User: How does a nanobody grip a mostly helical surface where a few hydrophobic side chains lie among many charged ones? The target is the bacterial enzyme 7-carboxy-7-deazaguanine synthase, QueE.

Target sequence: MPIEQVDKRVSIVMDIKTPASKESDKNRFENIAFLKPSDQVKFVICDEKDYLWSKAKLDQYDLCTKVDEILFSPSFEEIEPAQLAEWILRDKLKIRMQMQLHKQIWGSVAGK

Starting nanobody: EVQLVESGGGLVQAGGSLRLSCVASGIISEDSAFAWYRQPPGNERDWVATISSSSPYYADSVKGRFTVSRDNAKNTLYLQMNSLEPEDTATYYCWDLFEDIWGQGTLVTVSS

Here is the predicted structure of the unmutated complex.
Amino acid sequence: MPIEQVDKRVSIVMDIKTPASKESDKNRFENIAFLKPSDQVKFVICDEKDYLWSKAKLDQYDLCTKVDEILFSPSFEEIEPAQLAEWILRDKLKIRMQMQLHKQIWGSVAGK
Amino acid sequence: EVQLVESGGGLVQAGGSLRLSCVASGIISEDSAFAWYRQPPGNERDWVATISSSSPYYADSVKGRFTVSRDNAKNTLYLQMNSLEPEDTATYYCWDLFEDIWGQGTLVTVSS
């Protein structure tokens, strides 16, 4: 659905499909022009190729200046959360890592 | 359909330099993103460097020694490899991140 048709009072989460999803050709990147700072952009990362692809999309569209929050979420049982965290720290990305695991693990990355 | 062809591999002594080329059959632009990977003998492919619309970025093992660049007018990507070490011995692959297309690889052998 074109995002420009959504009421601007609604905060949205744009889910960008990575190559491993097999749906990356279904992304509507034109919707980026209508994002607000209060919106979020989320990538689910399944492997290293997904990570590099997603990082390249951050650059291509300058997403870090368009929204206050960008989320990388490790795909459950496809990538170790620690591996994704290591890449984010190595590359000094200004993004948040969102855990799909139980809450007792969740706070150690984001709450510090 | 984009095809990628790597060249410039060969035998070089430790401490030496090589420049690899990756020629794309289609037009490349600032909206394109490419990576170099390498596969050491008997091992999995390892990420080396990525170039997109922003500054390129590198794996820690090659940072400061390798430089990735592109010449869009020639549809060519380059990997300048300096201060080569025997551990850099591998088949080097060019990868189009957004089209998910790989080249055939070019072999680099670094002798001590």
């Amino acid at each position: 659905m074109p995002i420009e048709q959504v009421d601007k009072r609604v905060s949205i989460v744009m889910d960008i499909k990575t190559p491993a999803s097999k749906e990356s050709d279904k992304n509507r990147f034109e919707n980026i022009a209508f994002l607000k700072p209060s919106d979020q952009v989320k990538f689910v990362i399944c492997d290293e190729k997904d990570y590099l692809w997603s990082k390249a999309k951050l650059d291509q569209y300058d997403l870090c200046t368009k929204v206050d929050e960008i989320l990388f979420s490790p795909s459950f049982e496809e990538i170790e959360p620690a591996q994704l965290a290591e890449w984010i720290l190595r590359d000094k990305l200004k993004i948040r890592m969102q855990m799909q695991l139980h809450k007792q693990i969740w706070g150690s990355v984001a709450g510090k | 359909e984009v095809q990628l062809v790597e060249s410039g591999g060969g035998l070089v002594q430790a401490g030496g330099s090589l420049r690899l080329s990756c020629v794309a059959s289609g037009i490349i632009s600032e909206d394109s993103a490419f990576a170099w990977y390498r596969q050491p003998p008997g091992n999995e492919r390892d990420w080396v460097a990525t170039i997109s619309s922003s500054s390129p970025y590198y794996a820690d093992s090659v940072k400061g020694r390798f430089t990735v660049s592109r010449d869009n007018a020639k549809n060519t990507l380059y990997l300048q490899m300096n201060s080569l070490e025997p551990e850099d011995t591998a088949t080097y692959y060019c990868w189009d991140l957004f089209e998910d297309i790989w080249g055939q690889g070019t072999l680099v052998t670094v002798s001590s």

Model: It has to cover the nonpolar patch while leaving nearby charges either paired or in water. All structures and binding effects here are computed, not measured. Numbering runs sequentially along each chain and follows no antibody scheme.

In the starting model, the binder's framework residues Y37 and W47 and its CDR3 residues W95 and L97 surround target L52. Binder F98 lies against target W53, and binder D100 pairs with target K49. In CDR2, serines 52 to 54 hydrogen-bond to target D59, while Y57 rests on target K55.

User: Is the D31L/S54H/Y57Q mutant predicted to be the better binder?

Model: No, it is predicted to be far worse, and no reliable complex emerges. Binder D31, in CDR1, only grazes target Q60 in the starting design, but the other changes replace a hydrogen-bond partner of target D59 and the ring on K55. With three changes together, the cause is unresolved.

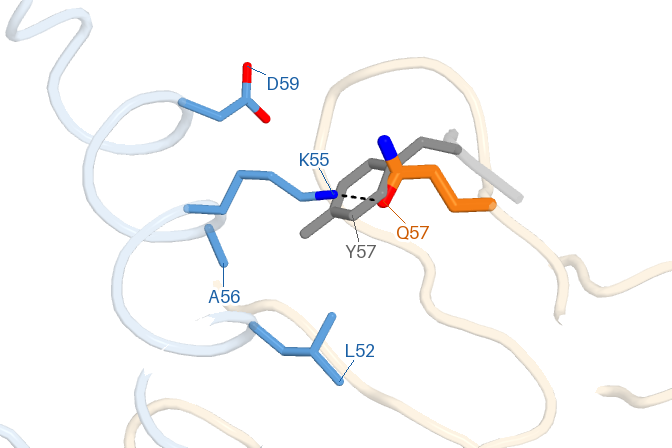
Y57Q beside target L52, K55, A56 and D59, with the old side chain gray, the new one orange and target residues blue. In every panel, a dashed line is a polar contact in that particular model; the text counts only contacts that most of the models share.

User: Could Y57L alone boost affinity?

Model: No, predicted binding drops sharply, and the model finds no convincing placement. Leucine is hydrophobic but offers no polar group, which may be a poor match for the charged surroundings of target K55.

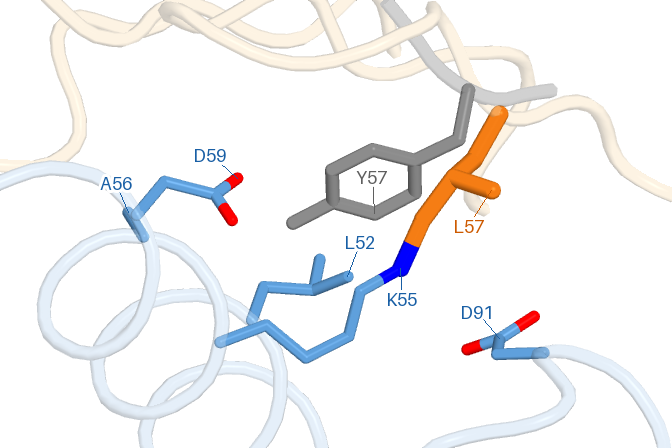
Y57L with target L52, K55, A56, D59 and D91.

User: Is F98I, in CDR3, an upgrade or a downgrade?

Model: A large predicted downgrade, with no dependable binding mode. Binder F98 touches target W53, A56, K57 and Q60. A shorter, branched isoleucine probably cannot span that surface as a flat ring does.

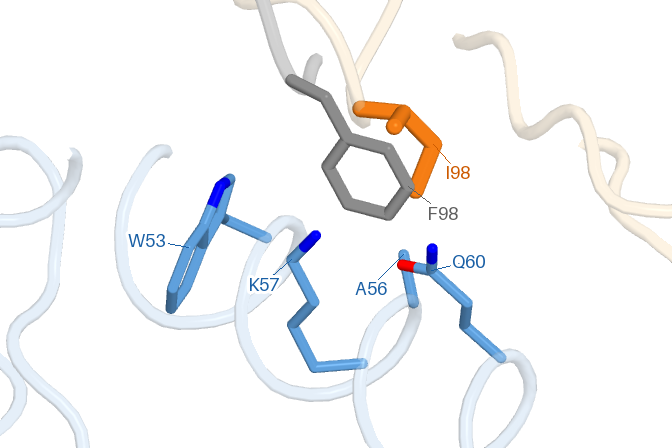
F98I with target W53, A56, K57 and Q60.

User: How would F98L change engagement with the target?

Model: It greatly weakens predicted engagement, again leaving the complex uncertain. Leucine branches farther from the backbone than isoleucine, yet fares similarly. This suggests that hydrophobicity alone cannot replace the ring beside target W53.

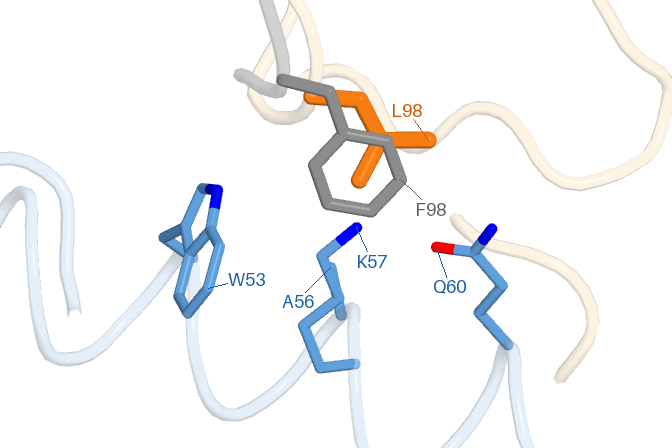
F98L against target W53, A56, K57 and Q60.

User: How does S53G/F98H affect the favourability of binding?

Model: It falls steeply in the prediction, and no trustworthy arrangement appears. Glycine removes the hydroxyl that bonds to the backbone of target D59, and histidine brings a smaller, more polar ring to the W53 patch. Either could contribute.

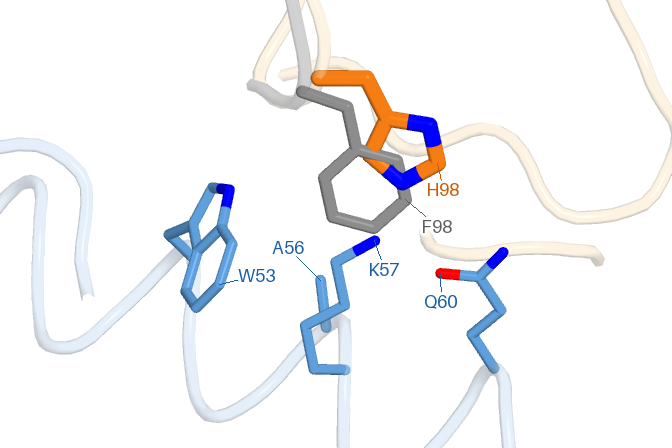
F98H laid onto the earlier design's pose, with target W53, A56, K57 and Q60.

User: Is the S53L/S54R mutant expected to bind better?

Model: Yes, it is predicted better and becomes the running best. Both serines hydrogen-bonded to target D59. Now L53 and R54 do so through their own backbones, and R54 adds a salt bridge to D59, although binder F98 loses touch with target Q60. The new charge pair is a plausible source of the gain, but the two changes are not tested separately.

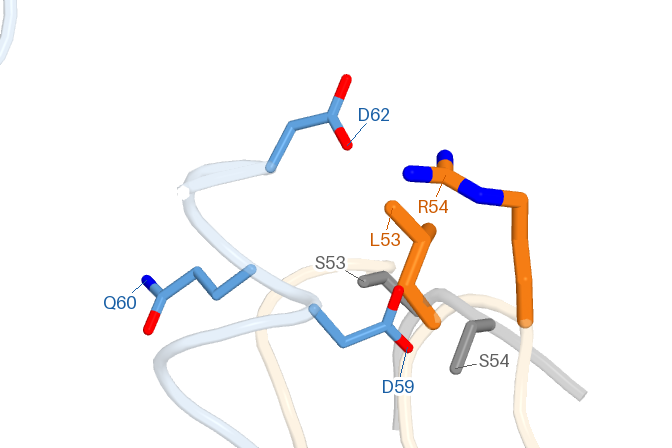
S53L and S54R with target D59, Q60 and D62.

User: On that background, could Y57H raise affinity?

Model: No, it is predicted to lower affinity greatly. In the running best, binder Y57 lies against target K55, D91 and L93. Histidine keeps the first two contacts and loses L93. The shorter reach may matter, but that contact alone hardly explains so large a drop.

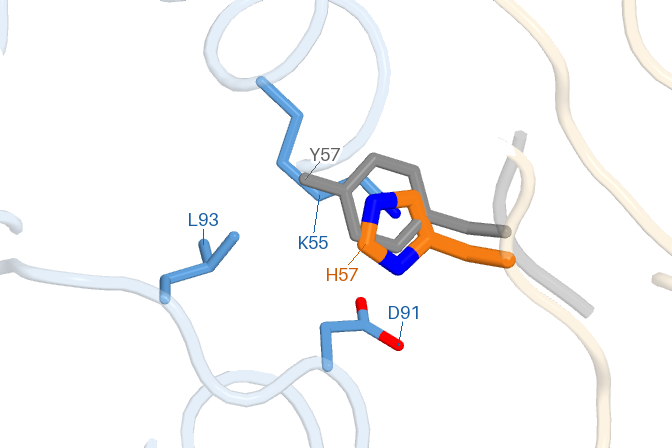
Y57H with target K55, D91 and L93.

User: Would S52D/R54Y/L97V be an upgrade or a downgrade?

Model: A severe downgrade by prediction, with no credible complex. Aspartate puts a negative charge where binder S52 bonds to target D59, tyrosine removes the salt bridge to that same residue, and valine shortens the side chain on target L52. All are plausible costs, and none is isolated.

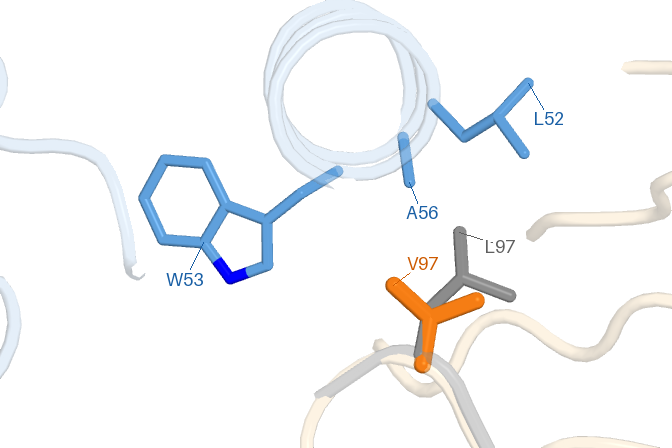
L97V laid onto the earlier design's pose, with target L52, W53 and A56.

User: What would L97I alone do to engagement?

Model: It strengthens predicted engagement and joins S53L/S54R in the running best. Leucine touched target L52, whereas isoleucine touches both L52 and W53. Elsewhere, binder F98 regains target Q60, R54 reaches D62 and W95 settles on L52, while binder S52 leaves target A56. Since the two side chains are isomers, the benefit probably comes from shape, with the branch nearer the backbone fitting this patch better.

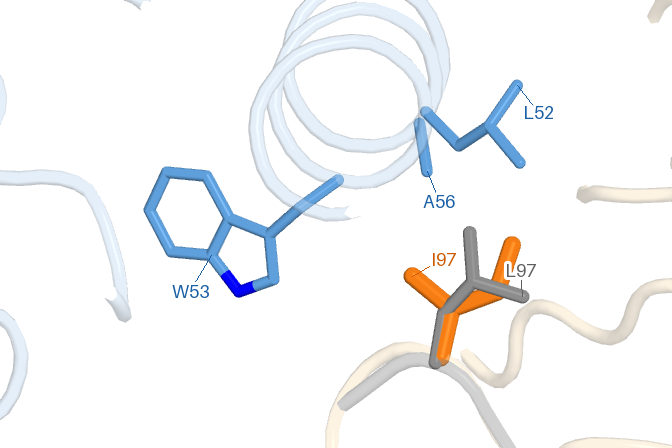
L97I with target L52, W53 and A56.

User: How does binding favourability respond to R54Y/W95E/F98D?

Model: The computed favourability plunges, and the binder has no well-defined position. The mutant gives up the arginine paired with target D59 and swaps two aromatic rings for acids. Target K49 and K57 are nearby, but any attraction presumably fails to repay the lost cover over L52 and W53.

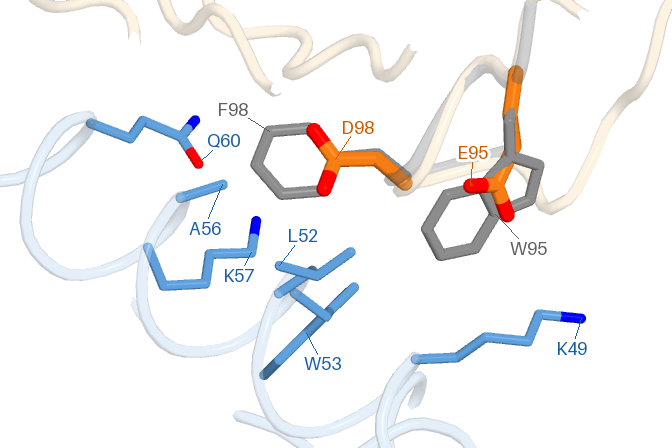
W95E and F98D laid onto the earlier design's pose, with target K49, L52, W53, A56, K57 and Q60.

User: Does L53E/R54Y/F98L make a better binder in the predictions?

Model: No, a far worse one, for which no reliable complex forms. F98L was already damaging alone in the starting design. Here the binder also loses a positive charge and gains a negative one near target D59 and D62, which may add repulsion.

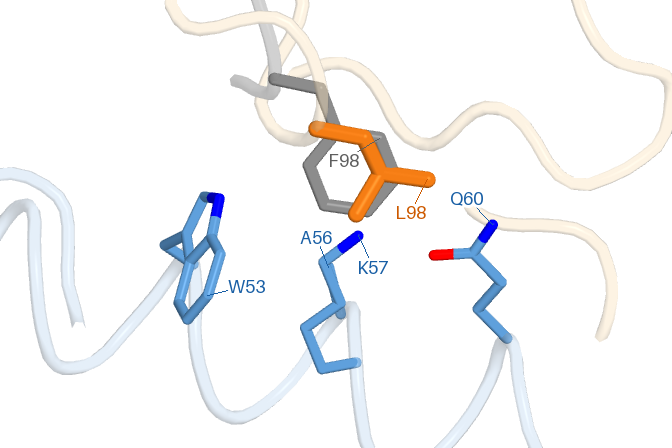
F98L in this mutant, with target W53, A56, K57 and Q60.

User: Might S52K/F98Y/D100N boost binding?

Model: No, predicted binding is much reduced and the placement is uncertain. Lysine could crowd the spot where the small S52 meets target D59, tyrosine adds a hydroxyl to the ring on W53, and asparagine gives up the salt bridge to K49. This combination cannot tell us whether tyrosine alone would be tolerated.

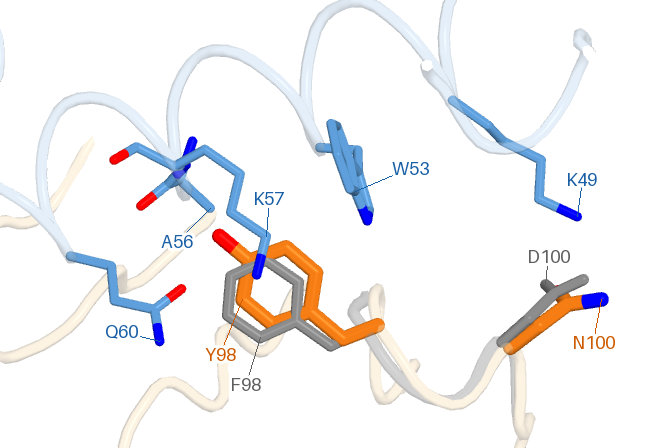
F98Y and D100N laid onto the earlier design's pose, with target K49, W53, A56, K57 and Q60.

User: Is W95E by itself an upgrade or a downgrade?

Model: A large predicted downgrade. The tryptophan lay against target K49 and L52. Glutamate forms a salt bridge to K49, and binder D31 gains a hydrogen bond to target Q60. However, position 95 no longer covers L52, binder Y37 and I97 lose that residue too, and Y37 loses its hydrogen bond to target E48. The large ring seems to support a whole cluster, which a new charge pair cannot replace.

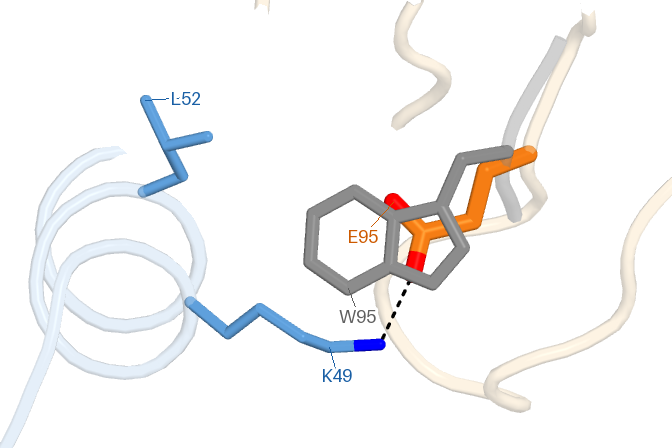
W95E with target K49 and L52.

User: How would L53F/R54A/I97E alter engagement?

Model: Predicted engagement weakens drastically, with no convincing complex. Phenylalanine adds bulk near target D59, alanine removes the salt bridge to it, and glutamate puts a charge against L52 and W53. Burying a charge is usually costly, though its share here is unknown.

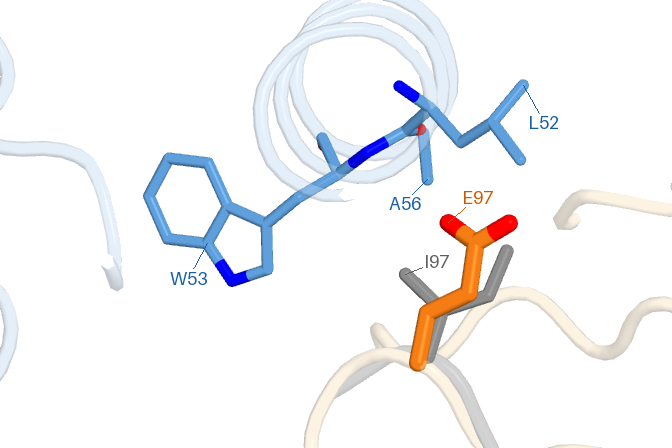
I97E laid onto the earlier design's pose, with target L52, W53 and A56.

User: What happens to the favourability of binding with S55K/Y57D?

Model: It stays about level in the prediction, so the running best is unchanged. Binder S55 only brushes target D59, and its lysine replacement finds no stable partner. Binder D57 trades the tyrosine's packing for a salt bridge to target K55, but also sits near the like charge of D91. These effects may cancel. In this pairing, at least, position 57 can do without a ring.

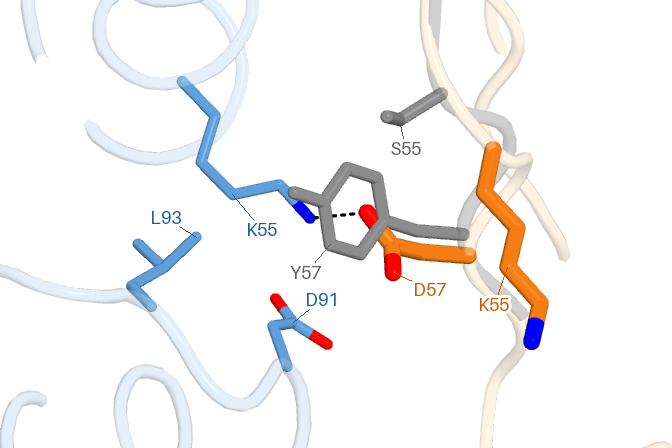
S55K and Y57D with target K55, D91 and L93.

User: Is the I97Y mutant predicted to bind better?

Model: No, far worse, and the prediction yields no dependable complex. Isoleucine fits against target L52 and W53, and tyrosine is probably too bulky or too polar for that space. A ring suits neighbouring position 98 but apparently does not transfer here.

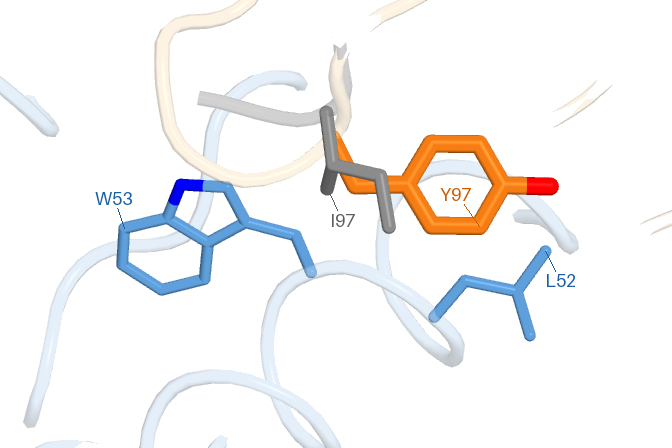
I97Y with target L52 and W53.

User: Could T50F/L53K/Y57T increase affinity?

Model: Yes, predicted binding improves, and all three changes enter the running best. In CDR2, T50 barely reached target L52, whereas F50 covers L52, K55 and A56. Where L53 offered a backbone hydrogen bond, binder K53 lies along target D59 and Q60, bonds to their backbones and forms a salt bridge with D62. Binder T57 gives up target L93 but hydrogen-bonds to K55 and still touches D91.

Binder Y37 also gains packing on target E48, while R54 loses its packing on D62 but makes a salt bridge to it. Wider nonpolar cover and better polar pairing could both help, and no single change can take the credit.

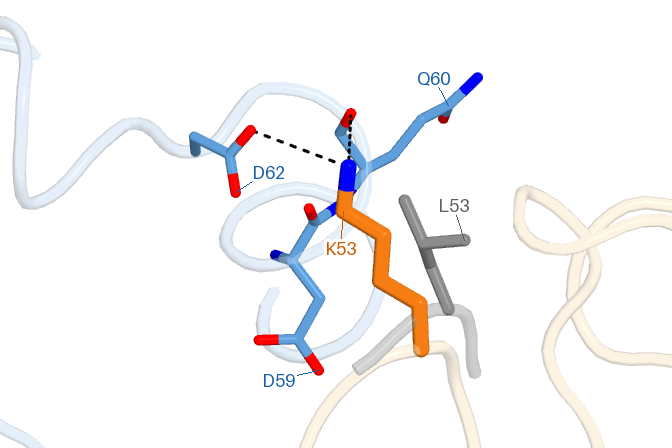
L53K with target D59, Q60 and D62.

User: Which design is best overall?

Model: That last mutant, which carries T50F/S53K/S54R/Y57T/L97I relative to the start. It is predicted to bind far better than the starting nanobody, and its modelled interface is confident.

Final sequence: EVQLVESGGGLVQAGGSLRLSCVASGIISEDSAFAWYRQPPGNERDWVAFISKRSPTYADSVKGRFTVSRDNAKNTLYLQMNSLEPEDTATYYCWDIFEDIWGQGTLVTVSS

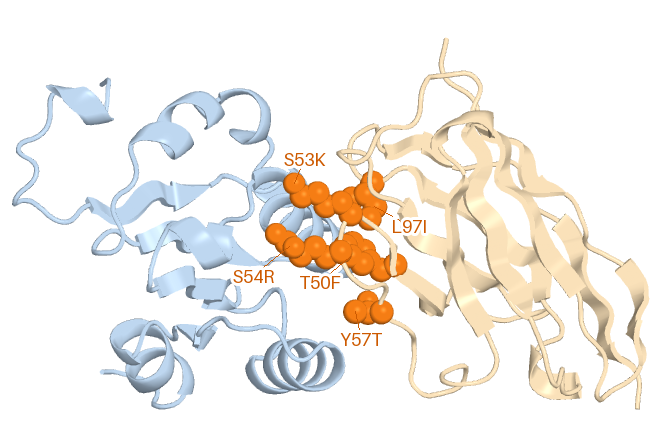
The whole final complex, with the target pale blue, the binder pale orange and side chains that differ from the start as orange spheres.

User: What does this target want from a binder?

Model: The predictions favor close hydrophobic cover over target L52, W53 and A56. The clearest evidence, from single changes, supports tryptophan at binder position 95, isoleucine at 97 and phenylalanine at 98. Binder Y37, W47 and F50 complete that cover, though their individual contributions are untested.

Around this patch, the predictions favor polar partners matched to the target: binder K53 and R54 for the acidic D59 and D62, a small hydrogen-bonding S52 for D59, and D100 for K49. That evidence comes from combined changes. Binder position 57 depends on context, with tyrosine, or threonine or aspartate alongside other changes, serving beside target K55, while leucine and histidine fare badly.

The predictions disfavor aliphatic replacements at 98, tyrosine at 97 and, less certainly, acids facing target D59 and D62. They also argue against trading the large ring at 95 for a salt bridge, which leaves target L52 poorly covered.